User: The target is the putative toxin MJ0142 from Methanocaldococcus jannaschii: MRLKIMELRYKRELEKLIEKAEKSLEASENLYNSEFYDFAVSRIYYSMFYCVKALLLTKEINPKKHSGVLKMFAKEFIKTNELDVELFEYINEAYNYRQTADYDATIEIKKEEAEYLLHKGHIFLNKTKKYLISKNILKGENDNTKS

The starting design is a 94-residue minibinder: DVEEEEDIFSDRMVKFLFQQVRNILKEYRDGGDHIDEDDLEFIIFLLEVILDRLEEQQRKSGGSNKKNERQIRAAKKILRALREELRARKRRSQ

Folding the sequences together gives this model.
Amino acid sequence: MRLKIMELRYKRELEKLIEKAEKSLEASENLYNSEFYDFAVSRIYYSMFYCVKALLLTKEINPKKHSGVLKMFAKEFIKTNELDVELFEYINEAYNYRQTADYDATIEIKKEEAEYLLHKGHIFLNKTKKYLISKNILKGENDNTKS
Amino acid sequence: DVEEEEDIFSDRMVKFLFQQVRNILKEYRDGGDHIDEDDLEFIIFLLEVILDRLEEQQRKSGGSNKKNERQIRAAKKILRALREELRARKRRSQ
């Protein structure tokens, strides 16, 4: 079973990537609440980015560049219908906002844009975790609270 | 208001996806290189997502959005050409 092989080789790294995604989203909420929308959007993108890296790791794919991450995410999870195309749209939008803010200092991210992306970041993380739990790669949160 | 906000971001999404297609094509045009097969397949995918969104928007508008109609025609034309190029490359690699 591919899942059993994955659990033996990549489980620790995958769990770390999800933890980074969670921490990035927490940081983005704090930055959003402090009205640092440019910084919040950057953390939202990184949350989604770490989610996708974790997903790609289940297929033993580790792209070095951000554009490679989006391309392989589309190829391996969206074109296959394993995940909804809306997730690709969310991360692509966050990527473009981050890229625009990095290269053009005169562009300011508006509150409404940061709020929209923050909401989509939560959806992205939740759907990523649900997918990984359904494949027995992550433990469900209920499993951890039973003891 | 939530539906209105999603429509605004959907329009921006289409713009960003088109920009990504143009950026990839510009790199190959400026470098004089042929598009590699993976990038060609990715551009085709991006255009398919754009087309699905534009056609959904057109259906919601009752067919009255002339800008969308032009974008749909342009995307279909480009998509047809790129699919022909991909098929031609696969024939040559045989």

Where do they meet?

Advisor: On a helical surface of the target. Binder helix 1 lies against E89, E93, N96, Y97, E113 and Y116. Helix 2 covers the target's hydrophobic L70, A74, I78 and F88, with flanking salt bridges to K71 and E89. All structures and binding changes here are computed, not measured.

User: Binder S64 sits in a loop with no steady target contact. Would predicted binding suffer with S64A?

Advisor: No, it would hold steady. Alanine makes no lasting contact either, and the start remains the incumbent, the best design so far and the base for the next mutant.

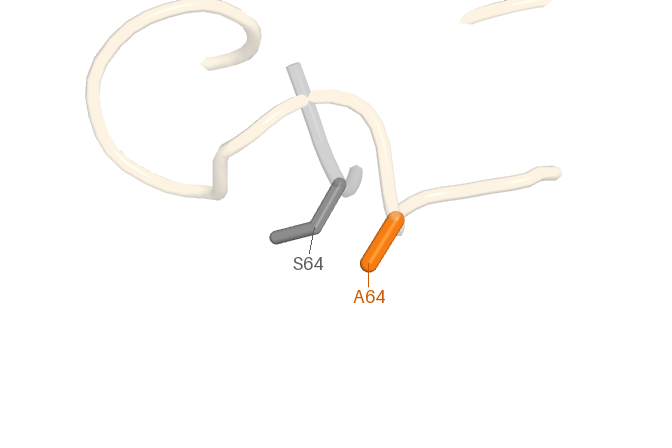
S64A, old side chain gray and new orange, with no target residue (otherwise blue) close enough to draw. The close-ups each come from a single predicted structure, whose polar contacts are dashed; the discussion ignores those that don't recur across predictions.

User: R53, on binder helix 2, forms a salt bridge with target E89. Is R53Q predicted to bind more strongly?

Advisor: No, more weakly. No reliable pose emerges, but neutral glutamine presumably forfeits the attraction to E89.

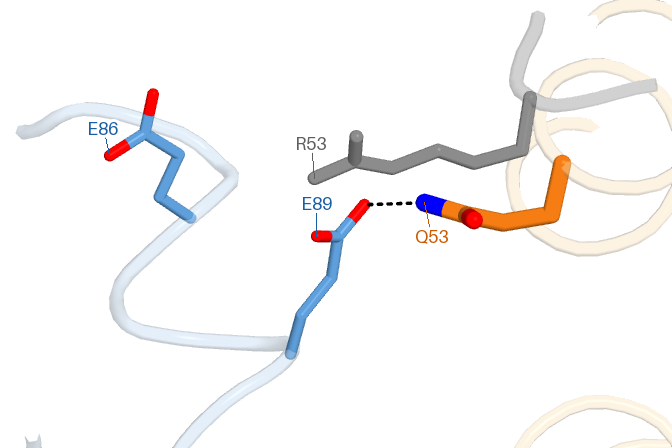
R53Q beside target E86 and E89.

User: On helix 1, F9 rests on target E113 and Y116, and M13 on E89 and E93. Would F9G/M13R be a stronger or weaker candidate?

Advisor: Far stronger, by prediction, and it becomes the incumbent. G9 only grazes E93, while R13 forms salt bridges with E89 and E93 and a hydrogen bond to Y116. Binder F16 gains a backbone hydrogen bond to target N92, and R53 a bridge to E86. Matching the acidic patch plausibly helps, though neither mutation is tested alone.

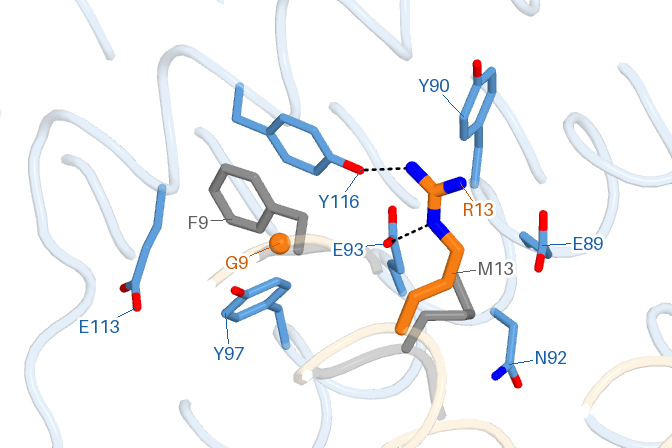
F9G/M13R with target E89, E93, E113 and Y116.

User: F45, on helix 2, nestles against target A74, I78, K79 and F88. Does F45Y impair modelled binding?

Advisor: Yes, severely, and the binder cannot be placed reliably. This greasy patch may leave the added hydroxyl buried without a partner.

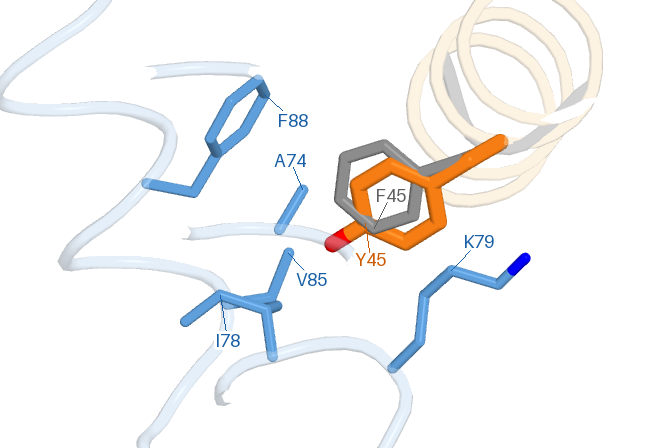
F45Y among target A74, I78, K79, V85 and F88.

User: Binder E5 brushes target E112, and F42, on helix 2, contacts L70, K71, A74 and F88. Imagine E5D/F42W: how would affinity compare?

Advisor: It is predicted to be far lower. D5 has no steady contact. W42 keeps the same neighbours, but the hydrogen bonds to target Y116 and N92 go, as does binder D38's packing against K71. The larger ring may wedge the surfaces apart, although E5D could contribute.

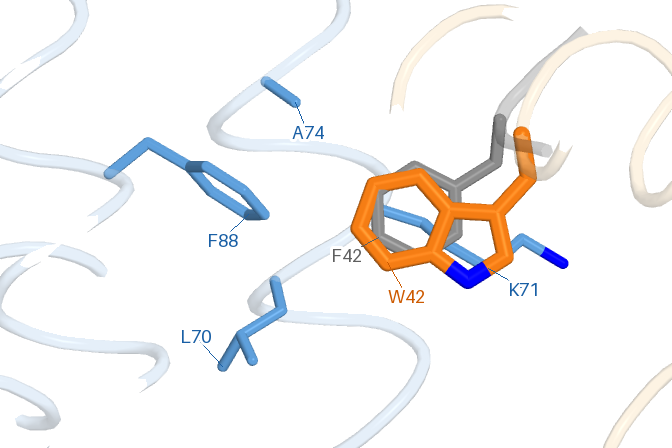
F42W against target L70, K71, A74 and F88.

User: Binder F45 covers the hydrophobic patch, and R53 now pairs with target E86 and E89. Would binding suffer with F45K/R53S?

Advisor: Yes, predicted binding falls sharply, with no trustworthy pose. Putting charge on a nonpolar surface and removing salt bridges could both be costly.

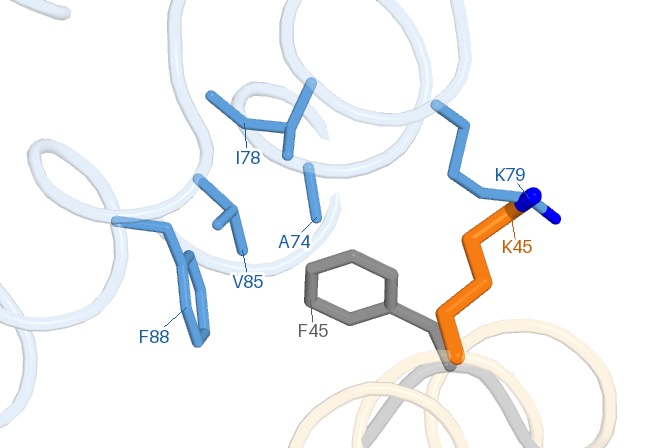
F45K, laid onto the earlier design's pose, near target A74, I78 and F88.

User: Binder F42 and F45 both touch target A74 and F88. Is F42Y/F45V predicted to bind more strongly?

Advisor: No, more weakly, and the pose shifts. Y42 meets target S67, L70 and F88 and hydrogen-bonds to N92, while V45 keeps only A74 and F88. Binder R12 trades target E113 for E93, and R13 loses its bridge there. The new contacts apparently fail to repay those lost.

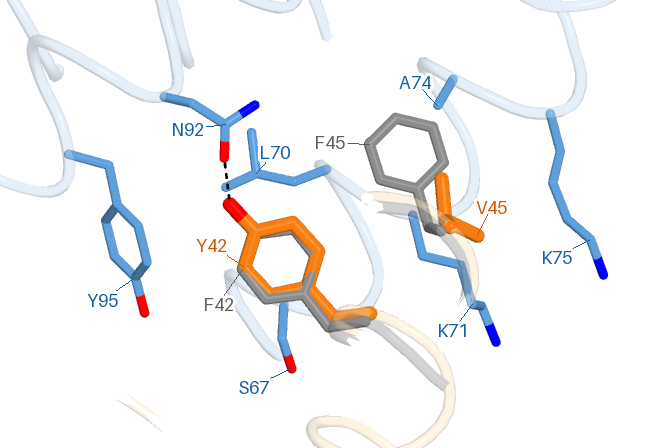
F42Y/F45V, with the old binder laid onto the new pose, near target S67, L70, A74 and N92.

User: Binder G9 just grazes target E93. Would G9S be stronger or weaker?

Advisor: Neither; it is predicted to be equivalent. Serine merely skims target Y116, probably too lightly to matter, so glycine stays.

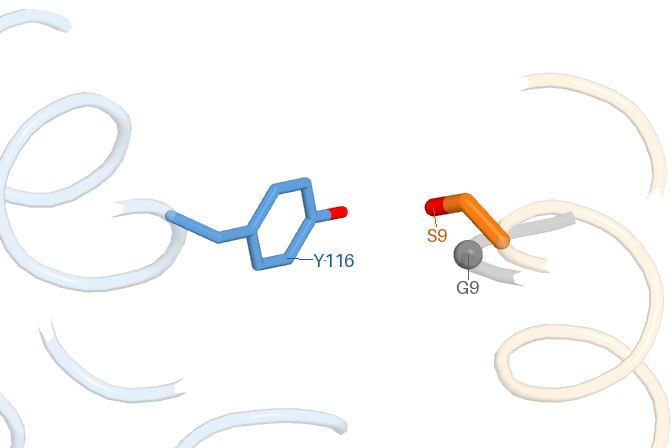
G9S beside target Y116.

User: Binder R13 engages target E89, E93 and Y116. Does R13Y impair binding?

Advisor: Yes, greatly, in the prediction. Tyrosine lies against E89, N92 and E93 without arginine's polar bonds, and binder F16, V49 and R53 lose interactions too. A bulky, neutral ring seems ill suited to this acidic spot.

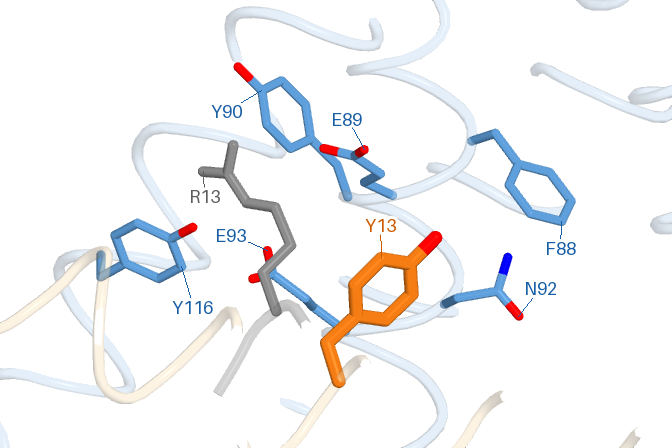
R13Y with target E89, N92, E93 and Y116.

User: Binder F42 sits against target L70 and F88, and R53 bridges to E86 and E89. How would affinity compare with F42M/R53N?

Advisor: Computed affinity is far lower. Without a dependable pose, losing the flat ring and losing the charge are only suspected causes.

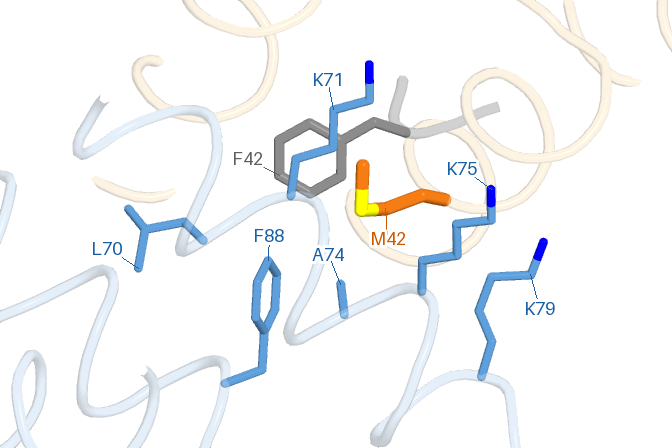
F42M near target L70, K71, A74 and F88.

User: Q19, on helix 1, lightly touches target N96, and L46, on helix 2, leans on F88. Would binding suffer with Q19E/L46F?

Advisor: Yes, a large drop is predicted, and the placement is uncertain. Phenylalanine might crowd F88, or the added negative charge might repel the target's glutamates.

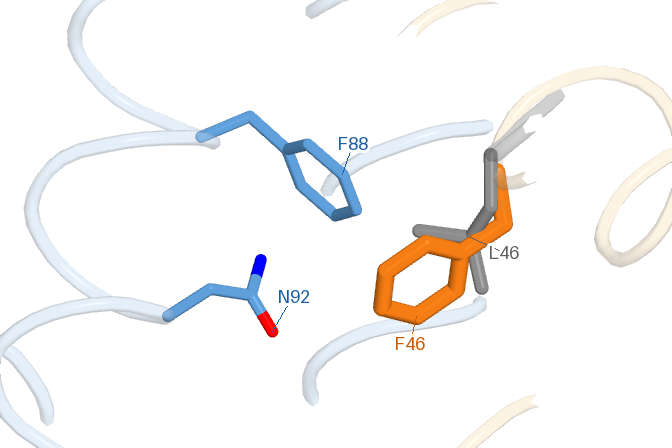
L46F beside target F88 and N92.

User: On helix 1, R12 pairs with target E113, and F16 lies on E93, N96 and Y97. Is R12M/F16A predicted to bind more strongly?

Advisor: Yes, and it becomes the incumbent. M12 packs against target E93, Y97, Y116 and L117. A16 keeps the backbone hydrogen bond to N92 and adds one to N96, while binder R13 swaps its Y116 bond for a backbone bond to E93. Removing the ring may let the helix settle closer as methionine takes over Y97, but the credit belongs to the pair.

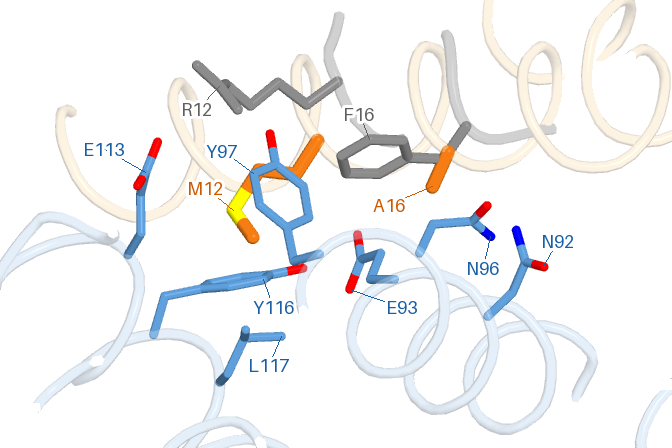
R12M/F16A with target N92, E93, N96, Y97, Y116 and L117.

User: K15, on helix 1, has no steady target partner. Does K15V impair binding?

Advisor: No, predicted binding is intact, and the incumbent stays. Valine finds no partner either. Binder R13 regains target Y116 while M12 loses E93 and L117, perhaps an even trade.

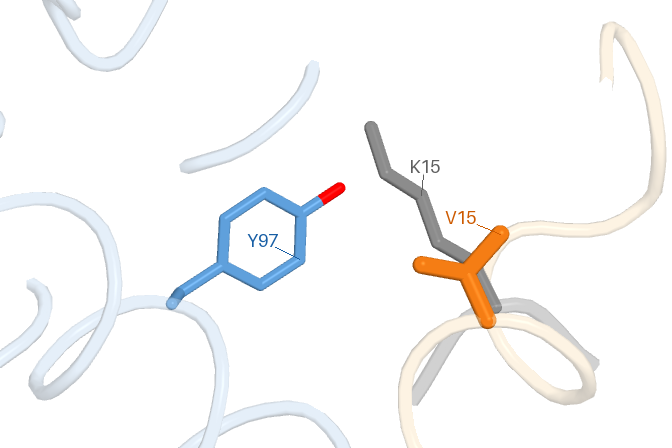
K15V near target Y97.

User: Binder F42 and F45 still span the patch around target F88. Imagine F42L/F45V: how would affinity compare?

Advisor: It is expected to be far lower. In a shifted pose, L42 touches target S67, L70 and K71, and V45 only A74. Neither reaches F88, and binder M12 leaves Y97 and Y116. The smaller side chains probably underfill the patch.

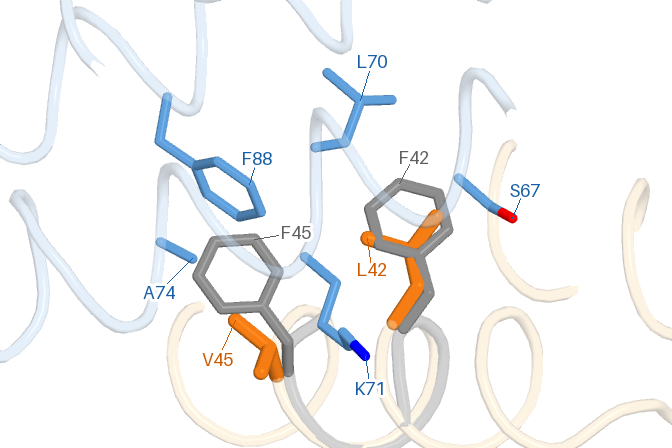
F42L/F45V, with the old binder laid onto the new pose, near target S67, L70, K71, A74 and F88.

User: On helix 1, E5 now rests on target Y116, and Q20 hydrogen-bonds to N96. Would binding suffer with E5K/Q20H?

Advisor: No, it is predicted to hold steady, and neither mutation is kept. K5 bridges to target E115, and H20 bonds to N92 and touches Y95. Binder R13 loses its E93 salt bridge, possibly offsetting those gains.

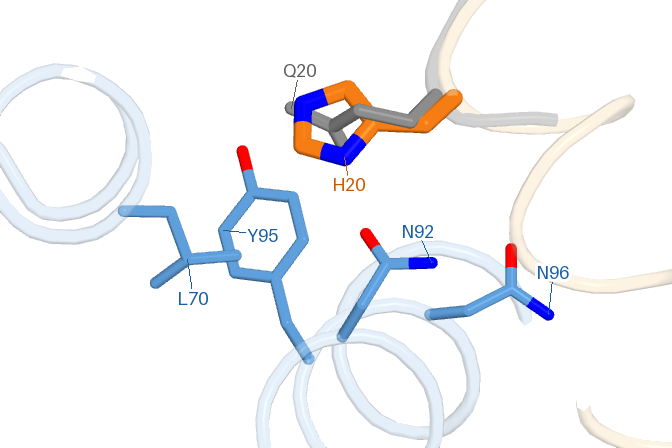
Q20H with target L70, N92, Y95 and N96.

User: Binder M12 contacts target E93, Y97, Y116 and L117, while R53 holds E86 and E89. Is M12L/R53Y predicted to bind more strongly?

Advisor: No, far more weakly. L12 keeps just Y97 and Y116, and Y53 has no stable contact. Given R53Q, the lost charge is a likely contributor, though leucine's shorter reach may also matter.

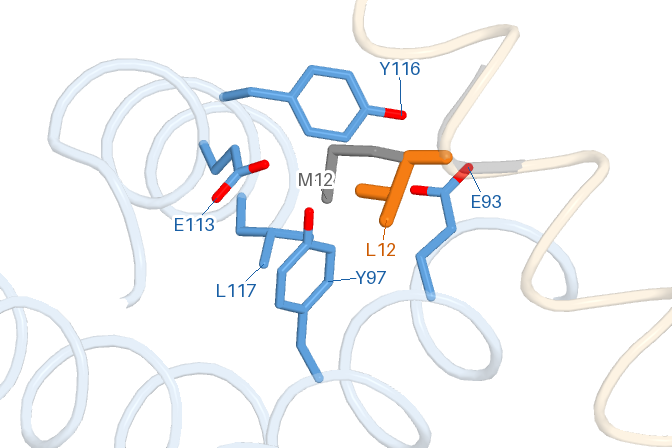
M12L among target E93, Y97, Y116 and L117.

User: Binder R13 forms salt bridges with target E89 and E93. Would R13N be a stronger or weaker candidate?

Advisor: Stronger, the prediction says, making it the incumbent. Asparagine hydrogen-bonds to E89, packs against both glutamates and keeps the backbone bond to E93, although binder M12 loses E93. Charge is evidently dispensable here in this background. The contacts alone don't explain the gain; a short polar side chain may cost less to bury and immobilise.

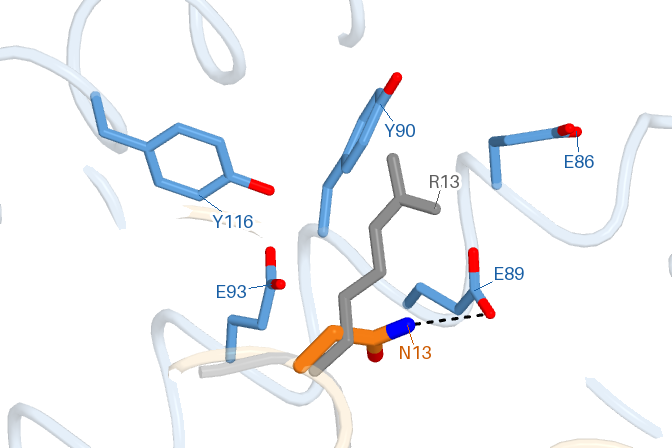
R13N with target E86, E89, E93 and Y116.

User: Binder Q20 still hydrogen-bonds to target N96. Does Q20H alone impair binding?

Advisor: No, modelled binding is about the same, so glutamine stays. H20 touches target L70 and bonds to N92, while binder A16 loses its backbone bond to N96, seemingly a balanced exchange.

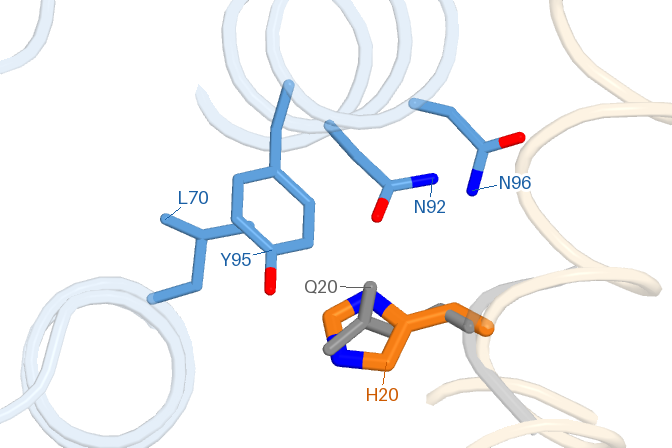
Q20H beside target L70, N92, Y95 and N96.

User: Which design is best overall?

Advisor: The one carrying F9G/R12M/M13N/F16A relative to the start. It has a confidently modelled interface and is predicted to bind far better.

Its sequence is: DVEEEEDIGSDMNVKALFQQVRNILKEYRDGGDHIDEDDLEFIIFLLEVILDRLEEQQRKSGGSNKKNERQIRAAKKILRALREELRARKRRSQ

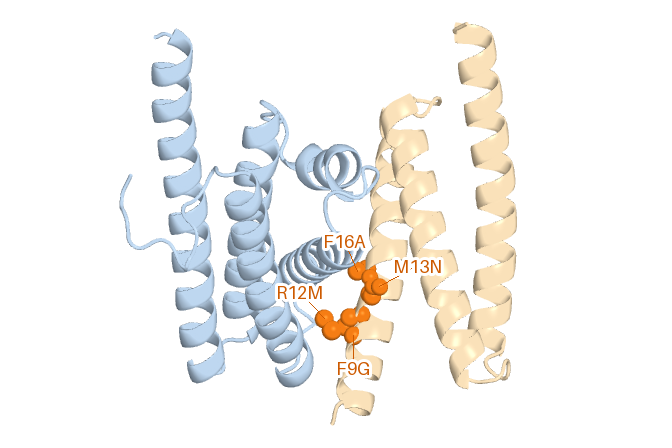
The final complex, target pale blue and binder pale orange, with side chains that differ from the start as orange spheres.

User: What does this target want from a binder?

Advisor: On helix 2, the predictions favor phenylalanines at 42 and 45, with L46 and V49 alongside, covering target L70, A74, I78, V85 and F88. Charges frame that core: binder R53 pairs with target E86 and E89, and binder D38 and D39 with target K75 and K71.

On helix 1, they favor methionine at 12 against target Y97, Y116 and L117, together with alanine at 16, where backbone hydrogen bonds link to N92 and N96. Position 13 does best with a polar side chain that bonds to target E89, asparagine ahead of arginine, and position 9 can be small.

They argue against tyrosine at 13, removing the charge at 53, and making the helix 2 core bulkier, smaller or more polar, though most evidence on that core comes from paired mutations.